A minibinder for the EcoEI R protein C-terminal domain-containing protein

A leucine on one strand of the target lies under a cluster of nonpolar side chains from the binder's first helix. The target is the EcoEI R protein C-terminal domain-containing protein from a Saprospiraceae bacterium, and the binder has 84 residues. All structures and binding effects here come from computation rather than experiment.

Target sequence: MLTKLKTIDPSKVRRLEGKILDADNLDGICENCLFDIEYEAGPGLIKKLELKSYSQSTINNILFSTKFKNQFKAYLANANNMNSFEYIFNSKKVNDLNFIKSKFKELFQQDNYKIYDDINNVNPGLWNSLGINDIGDFAFMVDNLDQNLYKFIDILN

Starting binder: SSTEENIEFYENVLKRIAKTFEKHGYEPLAITVIPIADLSDEEIEEIYKKAEEDVKSGKAKKVMIVPTYDEEEGESYLLELVLK

Here is the predicted structure of the unmutated complex.
Amino acid sequence: MLTKLKTIDPSKVRRLEGKILDADNLDGICENCLFDIEYEAGPGLIKKLELKSYSQSTINNILFSTKFKNQFKAYLANANNMNSFEYIFNSKKVNDLNFIKSKFKELFQQDNYKIYDDINNVNPGLWNSLGINDIGDFAFMVDNLDQNLYKFIDILN
Amino acid sequence: SSTEENIEFYENVLKRIAKTFEKHGYEPLAITVIPIADLSDEEIEEIYKKAEEDVKSGKAKKVMIVPTYDEEEGESYLLELVLK
Repeated sequence: MLTKLKTIDPSKVRRLEGKILDADNLDGICENCLFDIEYEAGPGLIKKLELKSYSQSTINNILFSTKFKNQFKAYLANANNMNSFEYIFNSKKVNDLNFIKSKFKELFQQDNYKIYDDINNVNPGLWNSLGINDIGDFAFMVDNLDQNLYKFIDILN
Repeated sequence: SSTEENIEFYENVLKRIAKTFEKHGYEPLAITVIPIADLSDEEIEEIYKKAEEDVKSGKAKKVMIVPTYDEEEGESYLLELVLK
């Protein structure tokens, strides 16, 4: 029995089963999904979406939480390239792409770009797909808001 | 209201996904976004059951059902996309 709640911990939402049902997979339950939406955007091309209906104030506060950072690293650790996932923001609550990019830039810069090493240890293929060969390449792309590095950020109305 | 803004946002996400499926030969039949607080347990069960029946009978080729959570307002939504 599901209980109706106006305020729900994200873990409670994830107990409701997400499903992608078709004739070949009638119980397409995503066990251990860390992502809001995962679907096949083309033959063999899996796309993952993270939906963030956040105000600017919330973005300032949440992007540095441990939970957000761990989830973001999970997206990076599981991506073949920066087209494999998107963070989609609500234009009615924030319509300033440069602001959002600046907050992700701060996240990339934390602890002297430590996230480069963290991802390089488990998924160096992501950095290779961007032509990033060392932490200096990464820092340069981070600081200059490189279009390919930041393409995962989108605002939708 | 924040709820209306969220519903519009989630609907637009589903519309973008639907356009991707149209390129691959699907016909989008329905997009539904409902706050979970507006649904009884029985209504939620009916949504899932209808999706299974529609796929099994061939009324739909694919149905996506996605529960999601708005951390800012603490509200949950059920997102549904039906493709023929």

That leucine is target Leu51, covered by binder Phe9, Tyr10 and Val13. The binder's second strand and the loop after it extend the interface. Each trial makes replacements in the template, meaning the best design so far, and is judged against it.

Trial 1. If asparagine 6 to aspartate and isoleucine 36 to valine are engineered into the binder, the target is predicted to find it about as tight a partner. Asp6 keeps the hydrogen bond to target Ser53 and turns the one to target Lys93 into a salt bridge. Binder Glu72 loses its own bridge to that lysine, perhaps cancelling the gain. Either side chain at position 36 only grazes target Leu16. The template is unchanged.

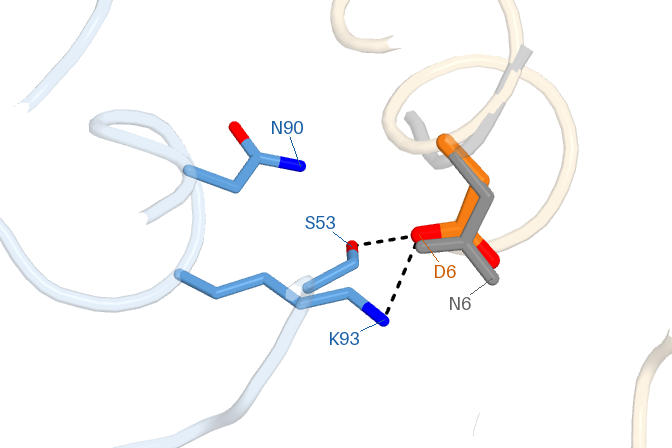
Asparagine 6 to aspartate, with the old side chain gray, the new one orange, and target Ser53, Asn90 and Lys93 blue. Here and below, any dashes link polar atoms that lie close in one sampled model; the text counts only contacts that most of the models share.

Trial 2. With phenylalanine 9 to asparagine and isoleucine 65 to valine, the binder is predicted to be far looser than the template. Phe9 nestles among target Leu51, Ile88, Phe89 and their neighbors, whereas the small, polar Asn9 finds no lasting contact. Position 65 loses its backbone hydrogen bond to target Lys19, and the binder docks differently. Losing the ring is a plausible cause, though the replacements are not tested separately.

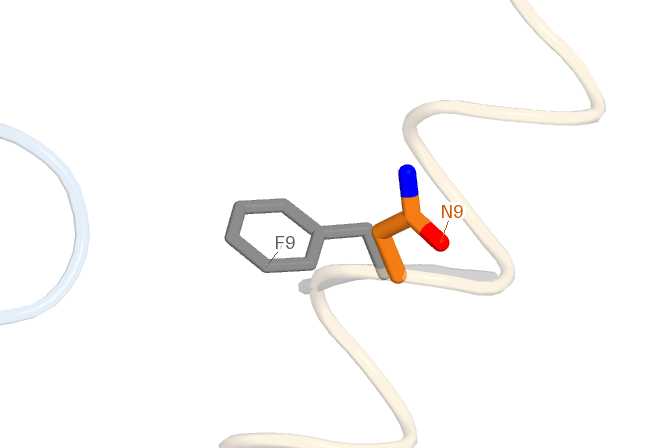
Phenylalanine 9 to asparagine, with the old binder laid onto the new pose.

Trial 3. Following isoleucine 17 to arginine and aspartate 70 to glutamate, the modelled complex is less stable. Ile17 rests against target Ile37, Tyr39 and Leu49, a nonpolar patch that probably suits a charge poorly, and Arg17 only skims the surface. Glu70 lacks the salt bridge that Asp70 makes with target Lys93, and the binder shifts.

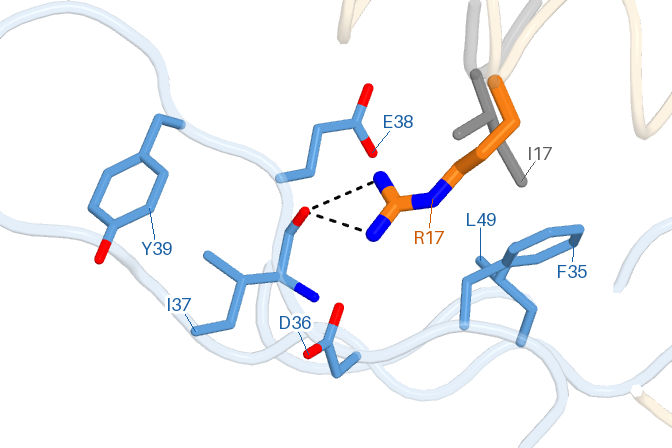
Isoleucine 17 to arginine, near target Ile37, Tyr39 and Leu49.

Trial 4. Histidine 24 to arginine with aspartate 41 to glutamate is computed to be favorable. His24 lies against target Ala41 and Gly42 and hydrogen-bonds to the alanine's backbone, while Arg24 bonds to the backbone of target Glu40. Binder position 41 has no lasting contact either way, so the long, positive arginine beside an acidic residue is the likelier, though unproven, contributor. Both replacements enter the template.

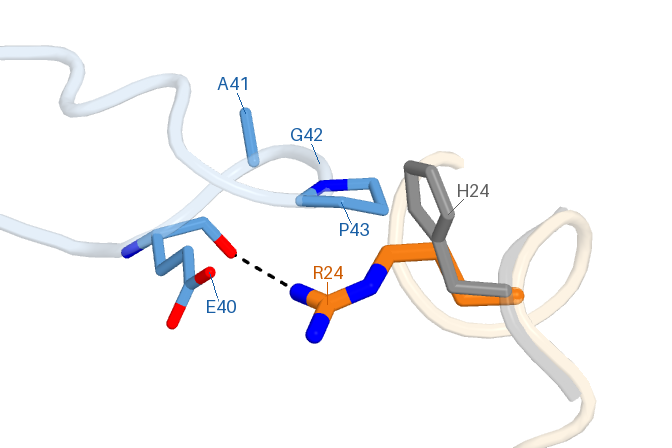
Histidine 24 to arginine, beside target Glu40, Ala41, Gly42 and Pro43.

Trial 5. Following valine 63 to glutamine and threonine 68 to valine, predicted binding is enhanced. Position 63 trades a backbone hydrogen bond with target Leu21 for packing against target Arg14, while position 68 still just brushes target Asp36 and Leu51. The binder shifts, bringing its Tyr48 onto target Lys12 and its Met64, in place of Val66, onto target Ile37. The gain may come from this resettling as a whole. Both replacements are carried forward.

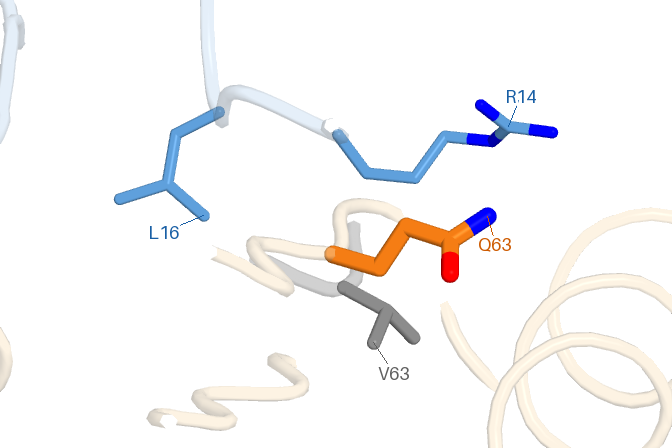
Valine 63 to glutamine near target Arg14 and Leu16, with the old binder laid onto the new pose.

Trial 6. Engineered into the template, asparagine 6 to tyrosine and glutamate 75 to phenylalanine are expected to loosen binding greatly. Tyr6 still hydrogen-bonds to target Lys93 but now leans on target Ser53 without bonding to it. Phe75 reaches target Leu5, where Glu75 has no steady partner. The added bulk may explain why the binder moves, losing the Tyr48 and Met64 contacts it gains in trial 5.

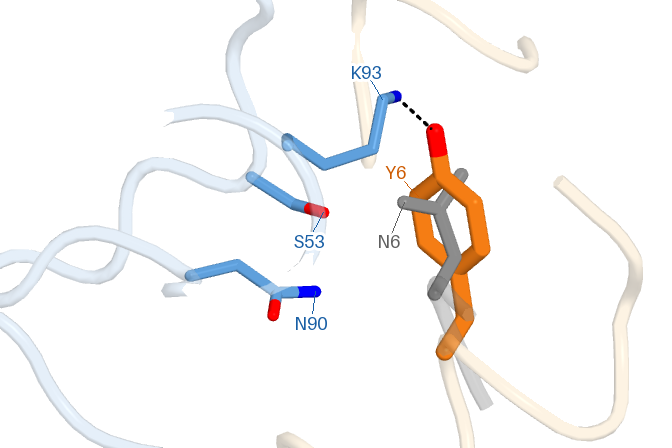
Asparagine 6 to tyrosine, with target Ser53, Asn90 and Lys93.

Trial 7. If arginine 16 to glutamate and glutamate 72 to arginine are introduced, the target is predicted to find the binder a far looser partner. Arg16 forms salt bridges with target Glu86 and Asp154, whereas Glu16 merely rests on target Leu156. Glu72 hydrogen-bonds to target Ser55 and Thr58 and pairs with target Lys93, whereas Arg72 only lies against Thr58. Each reversal removes a complementary charge, so both probably contribute.

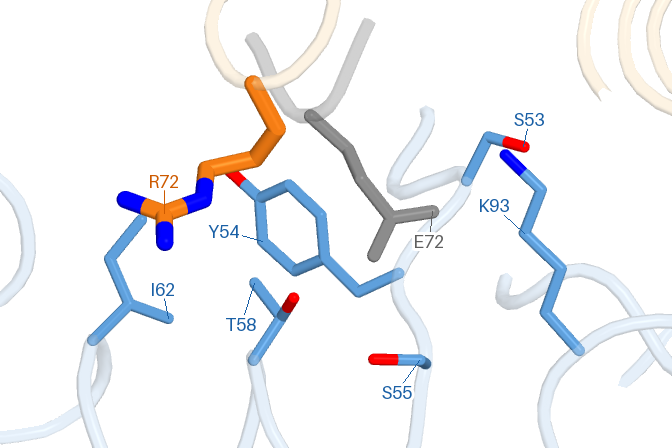
Glutamate 72 to arginine, near target Tyr54, Ser55, Thr58 and Lys93.

Trial 8. With arginine 24 to asparagine and glutamate 45 to arginine, the modelled binder is looser than the template. In the template, Arg24 pairs with target Glu17 as well as bonding to the target's Glu40 backbone. Asn24, neutral and presumably too short, does neither. Position 45 only moves its glancing contact from target Lys12 to Thr7, and the binder shifts.

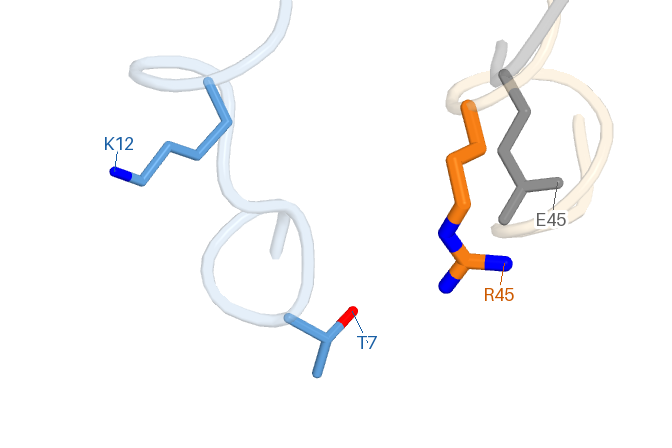
Glutamate 45 to arginine, with target Thr7 and Lys12.

Trial 9. Following asparagine 12 to tyrosine and arginine 16 to threonine, the complex is predicted to be less stable. Tyr12 stays against target Leu156 and Asn157 but gives up the hydrogen bond to the latter's backbone. Thr16 loses the salt bridges to target Glu86 and Asp154. Packing alone apparently cannot make up for these polar links.

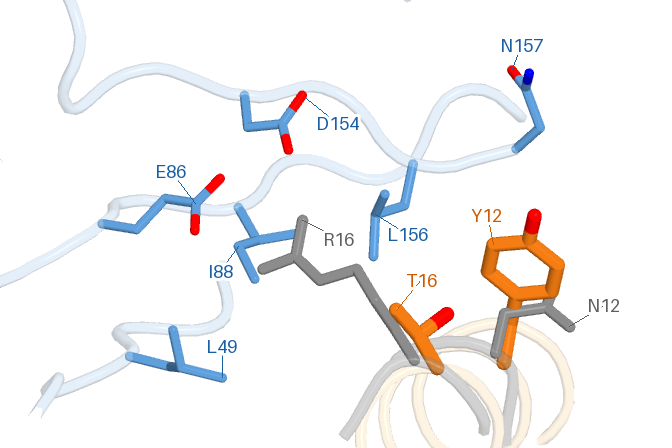
Asparagine 12 to tyrosine and arginine 16 to threonine, near target Glu86, Asp154, Leu156 and Asn157.

Trial 10. Phenylalanine 9 to leucine with valine 13 to leucine is computed to be strongly unfavorable. In the template, both positions press on target Leu51, with Phe9 also meeting target Ile88 and Phe89, and Val13 meeting target Leu156. The variant cannot be placed reliably, so its contacts are unknown. Since both replacements are hydrophobic, the result suggests that shape matters here too.

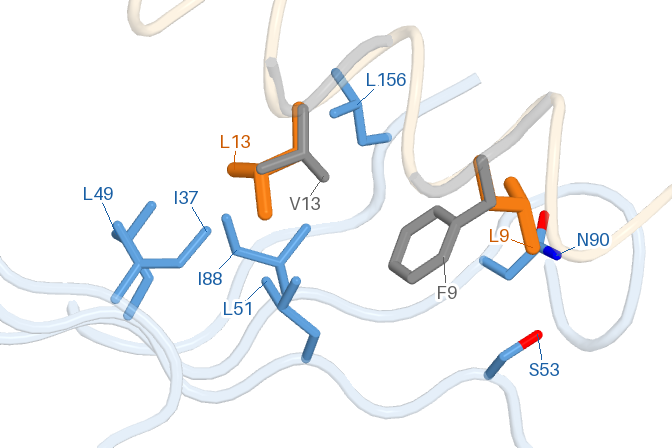
Phenylalanine 9 to leucine and valine 13 to leucine, laid onto the earlier design's pose near target Leu51, Ile88 and Leu156.

Trial 11. Following arginine 16 to asparagine and phenylalanine 21 to asparagine, predicted binding is sharply reduced. Asn16 forfeits the salt bridges to target Glu86 and Asp154. Phe21 lies against target Leu16, Glu17 and Tyr39, while Asn21 scarcely reaches target Glu40. The binder shifts, plausibly because a small amide supplies neither the charge nor the broad ring.

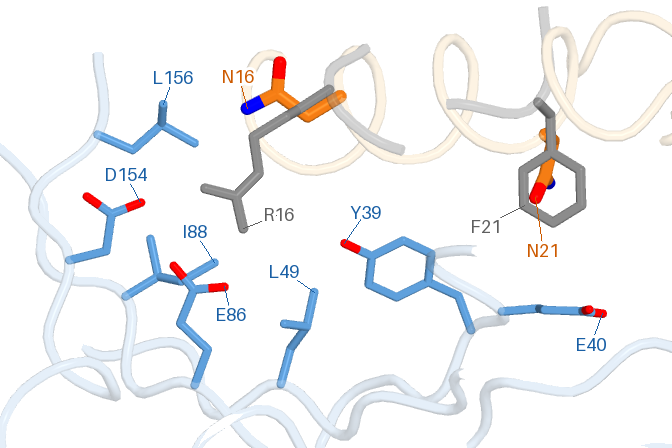
Arginine 16 to asparagine and phenylalanine 21 to asparagine, with target Tyr39, Glu40, Glu86 and Asp154.

Trial 12. Engineered into the template, valine 13 to methionine and lysine 62 to aspartate are predicted to loosen binding greatly. Met13 keeps valine's contacts and adds target Leu49 and Ile88, while Asp62 loses the salt bridge to target Glu17. Methionine may crowd the interface, or aspartate may be repelled by that glutamate. Extra contacts do not guarantee a better design.

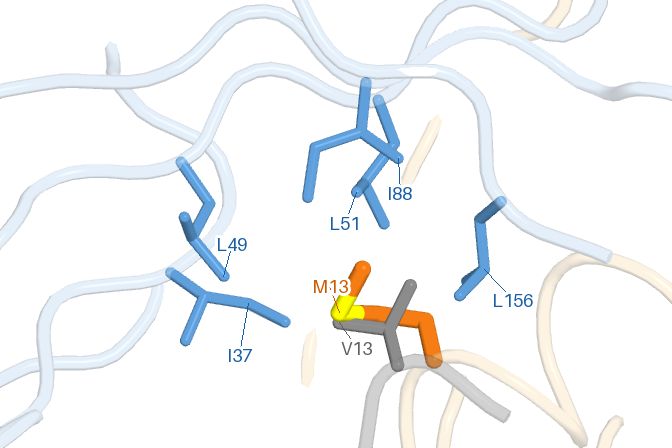
Valine 13 to methionine, among target Leu49, Leu51, Ile88 and Leu156.

Trial 13. If arginine 24 to glycine and methionine 64 to valine are introduced, the target is expected to find the binder a looser partner. Gly24 loses the links to target Glu17 and Glu40, and glycine can also weaken a helix. Met64 spans target Arg15, Leu16 and Ile37, but the shorter Val64 only grazes Leu16. Either loss of reach could explain the result.

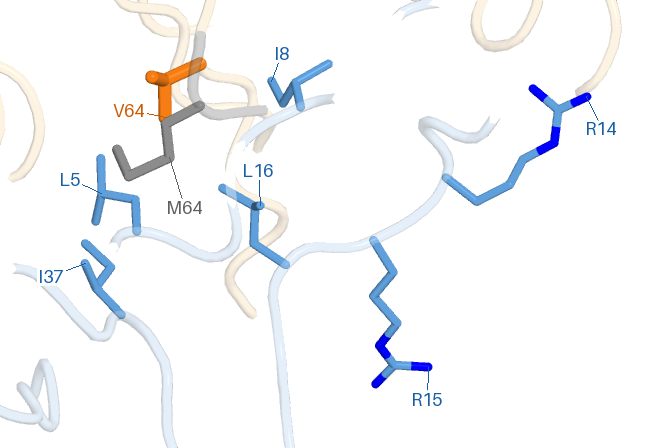
Methionine 64 to valine, near target Arg15, Leu16 and Ile37.

Trial 14. With lysine 62 to alanine and tyrosine 69 to histidine, predicted binding is roughly on par with the template. Ala62 gives up the salt bridge but sits against target Leu16 and Glu17, and position 69 stays out of steady contact. Binder Tyr26 now hydrogen-bonds to target Glu17, and binder Arg24 pairs with target Glu40, which may compensate. Neither replacement is kept.

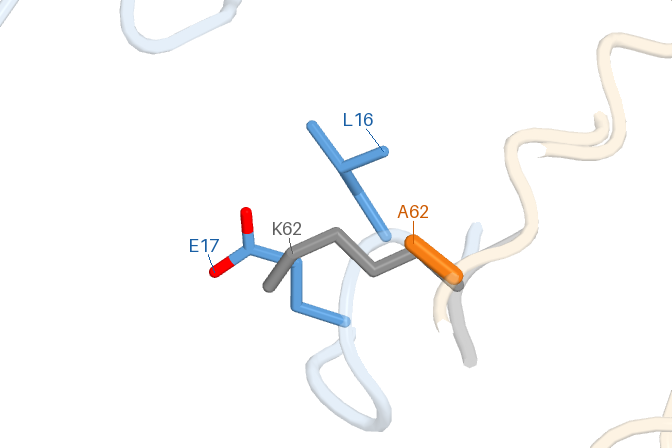
Lysine 62 to alanine, beside target Leu16 and Glu17.

Trial 15. Following tyrosine 10 to glycine and lysine 62 to arginine, the modelled complex is less stable. Arg62 preserves the salt bridge to target Glu17, but Gly10 loses tyrosine's packing against target Leu51, and the binder shifts. The missing ring, along with glycine's flexibility in a helix, is the likelier cause.

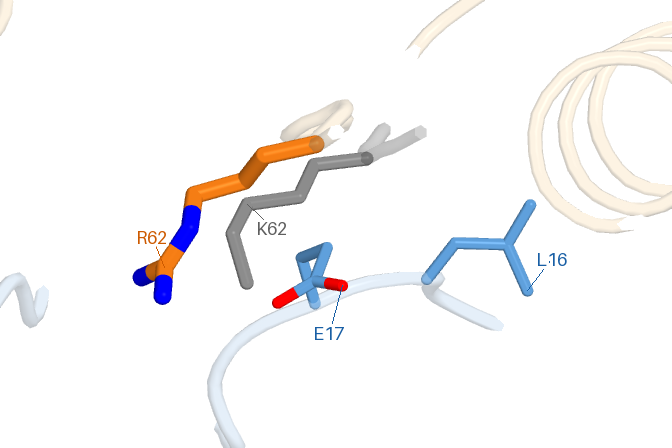
Lysine 62 to arginine, beside target Leu16 and Glu17.

Trial 16. Glutamate 5 to aspartate with aspartate 70 to alanine is computed to be favorable. Asp5 lies against target Lys92 as Glu5 does, and Ala70 drops faint contacts with target Ser53 and Lys93. Binder Glu73 gains a salt bridge to Lys93, while binder Ser2 and Asn6 lose their hydrogen bonds to it. These exchanges do not clearly explain the gain. Both replacements are kept.

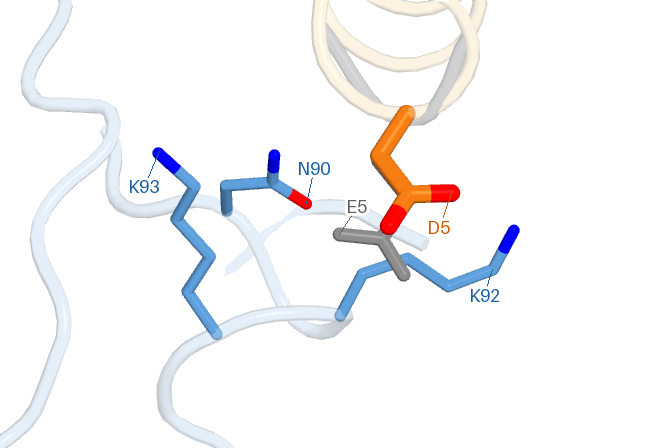
Glutamate 5 to aspartate, with target Asn90, Lys92 and Lys93.

The best design overall combines the replacements from trials 4, 5 and 16, giving it Asp5, Arg24, Glu41, Gln63, Val68 and Ala70. It is predicted to bind far better than the starting binder, and its interface is modelled with confidence.

Final binder: SSTEDNIEFYENVLKRIAKTFEKRGYEPLAITVIPIADLSEEEIEEIYKKAEEDVKSGKAKKQMIVPVYAEEEGESYLLELVLK

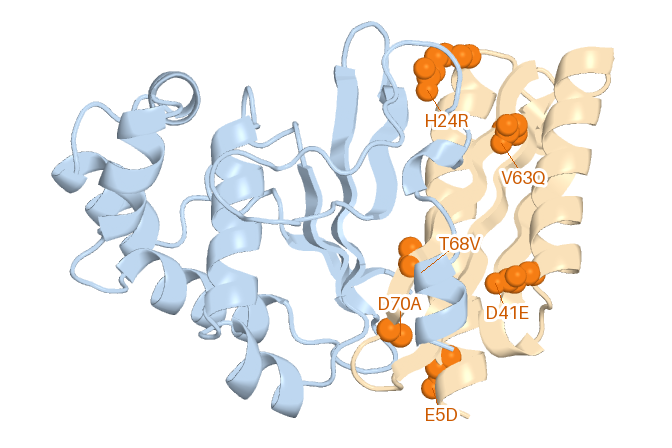
The final complex, with the target pale blue, the binder pale orange and side chains that differ from the start as orange spheres.

Because replacements come in pairs, the needs of single positions are inferred. The predictions favor a helix with a closely fitted nonpolar face: aromatic Phe9 and Tyr10 and compact Val13 over target Leu51, and Ile17 against target Ile37, Tyr39 and Leu49. Around that face they favor complementary charges, with binder Arg16 at target Glu86 and Asp154, binder Arg24 reaching the backbone of target Glu40, and an acidic loop carrying Glu72 toward target Ser55, Thr58 and Lys93. Small hydrogen-bonding side chains suit binder positions 6 and 12, while position 62 appears able to do without its positive charge. The predictions disfavor designs that reshape the nonpolar face or put a charge in it, shorten either arginine, or reverse the charge of a salt-bridging residue.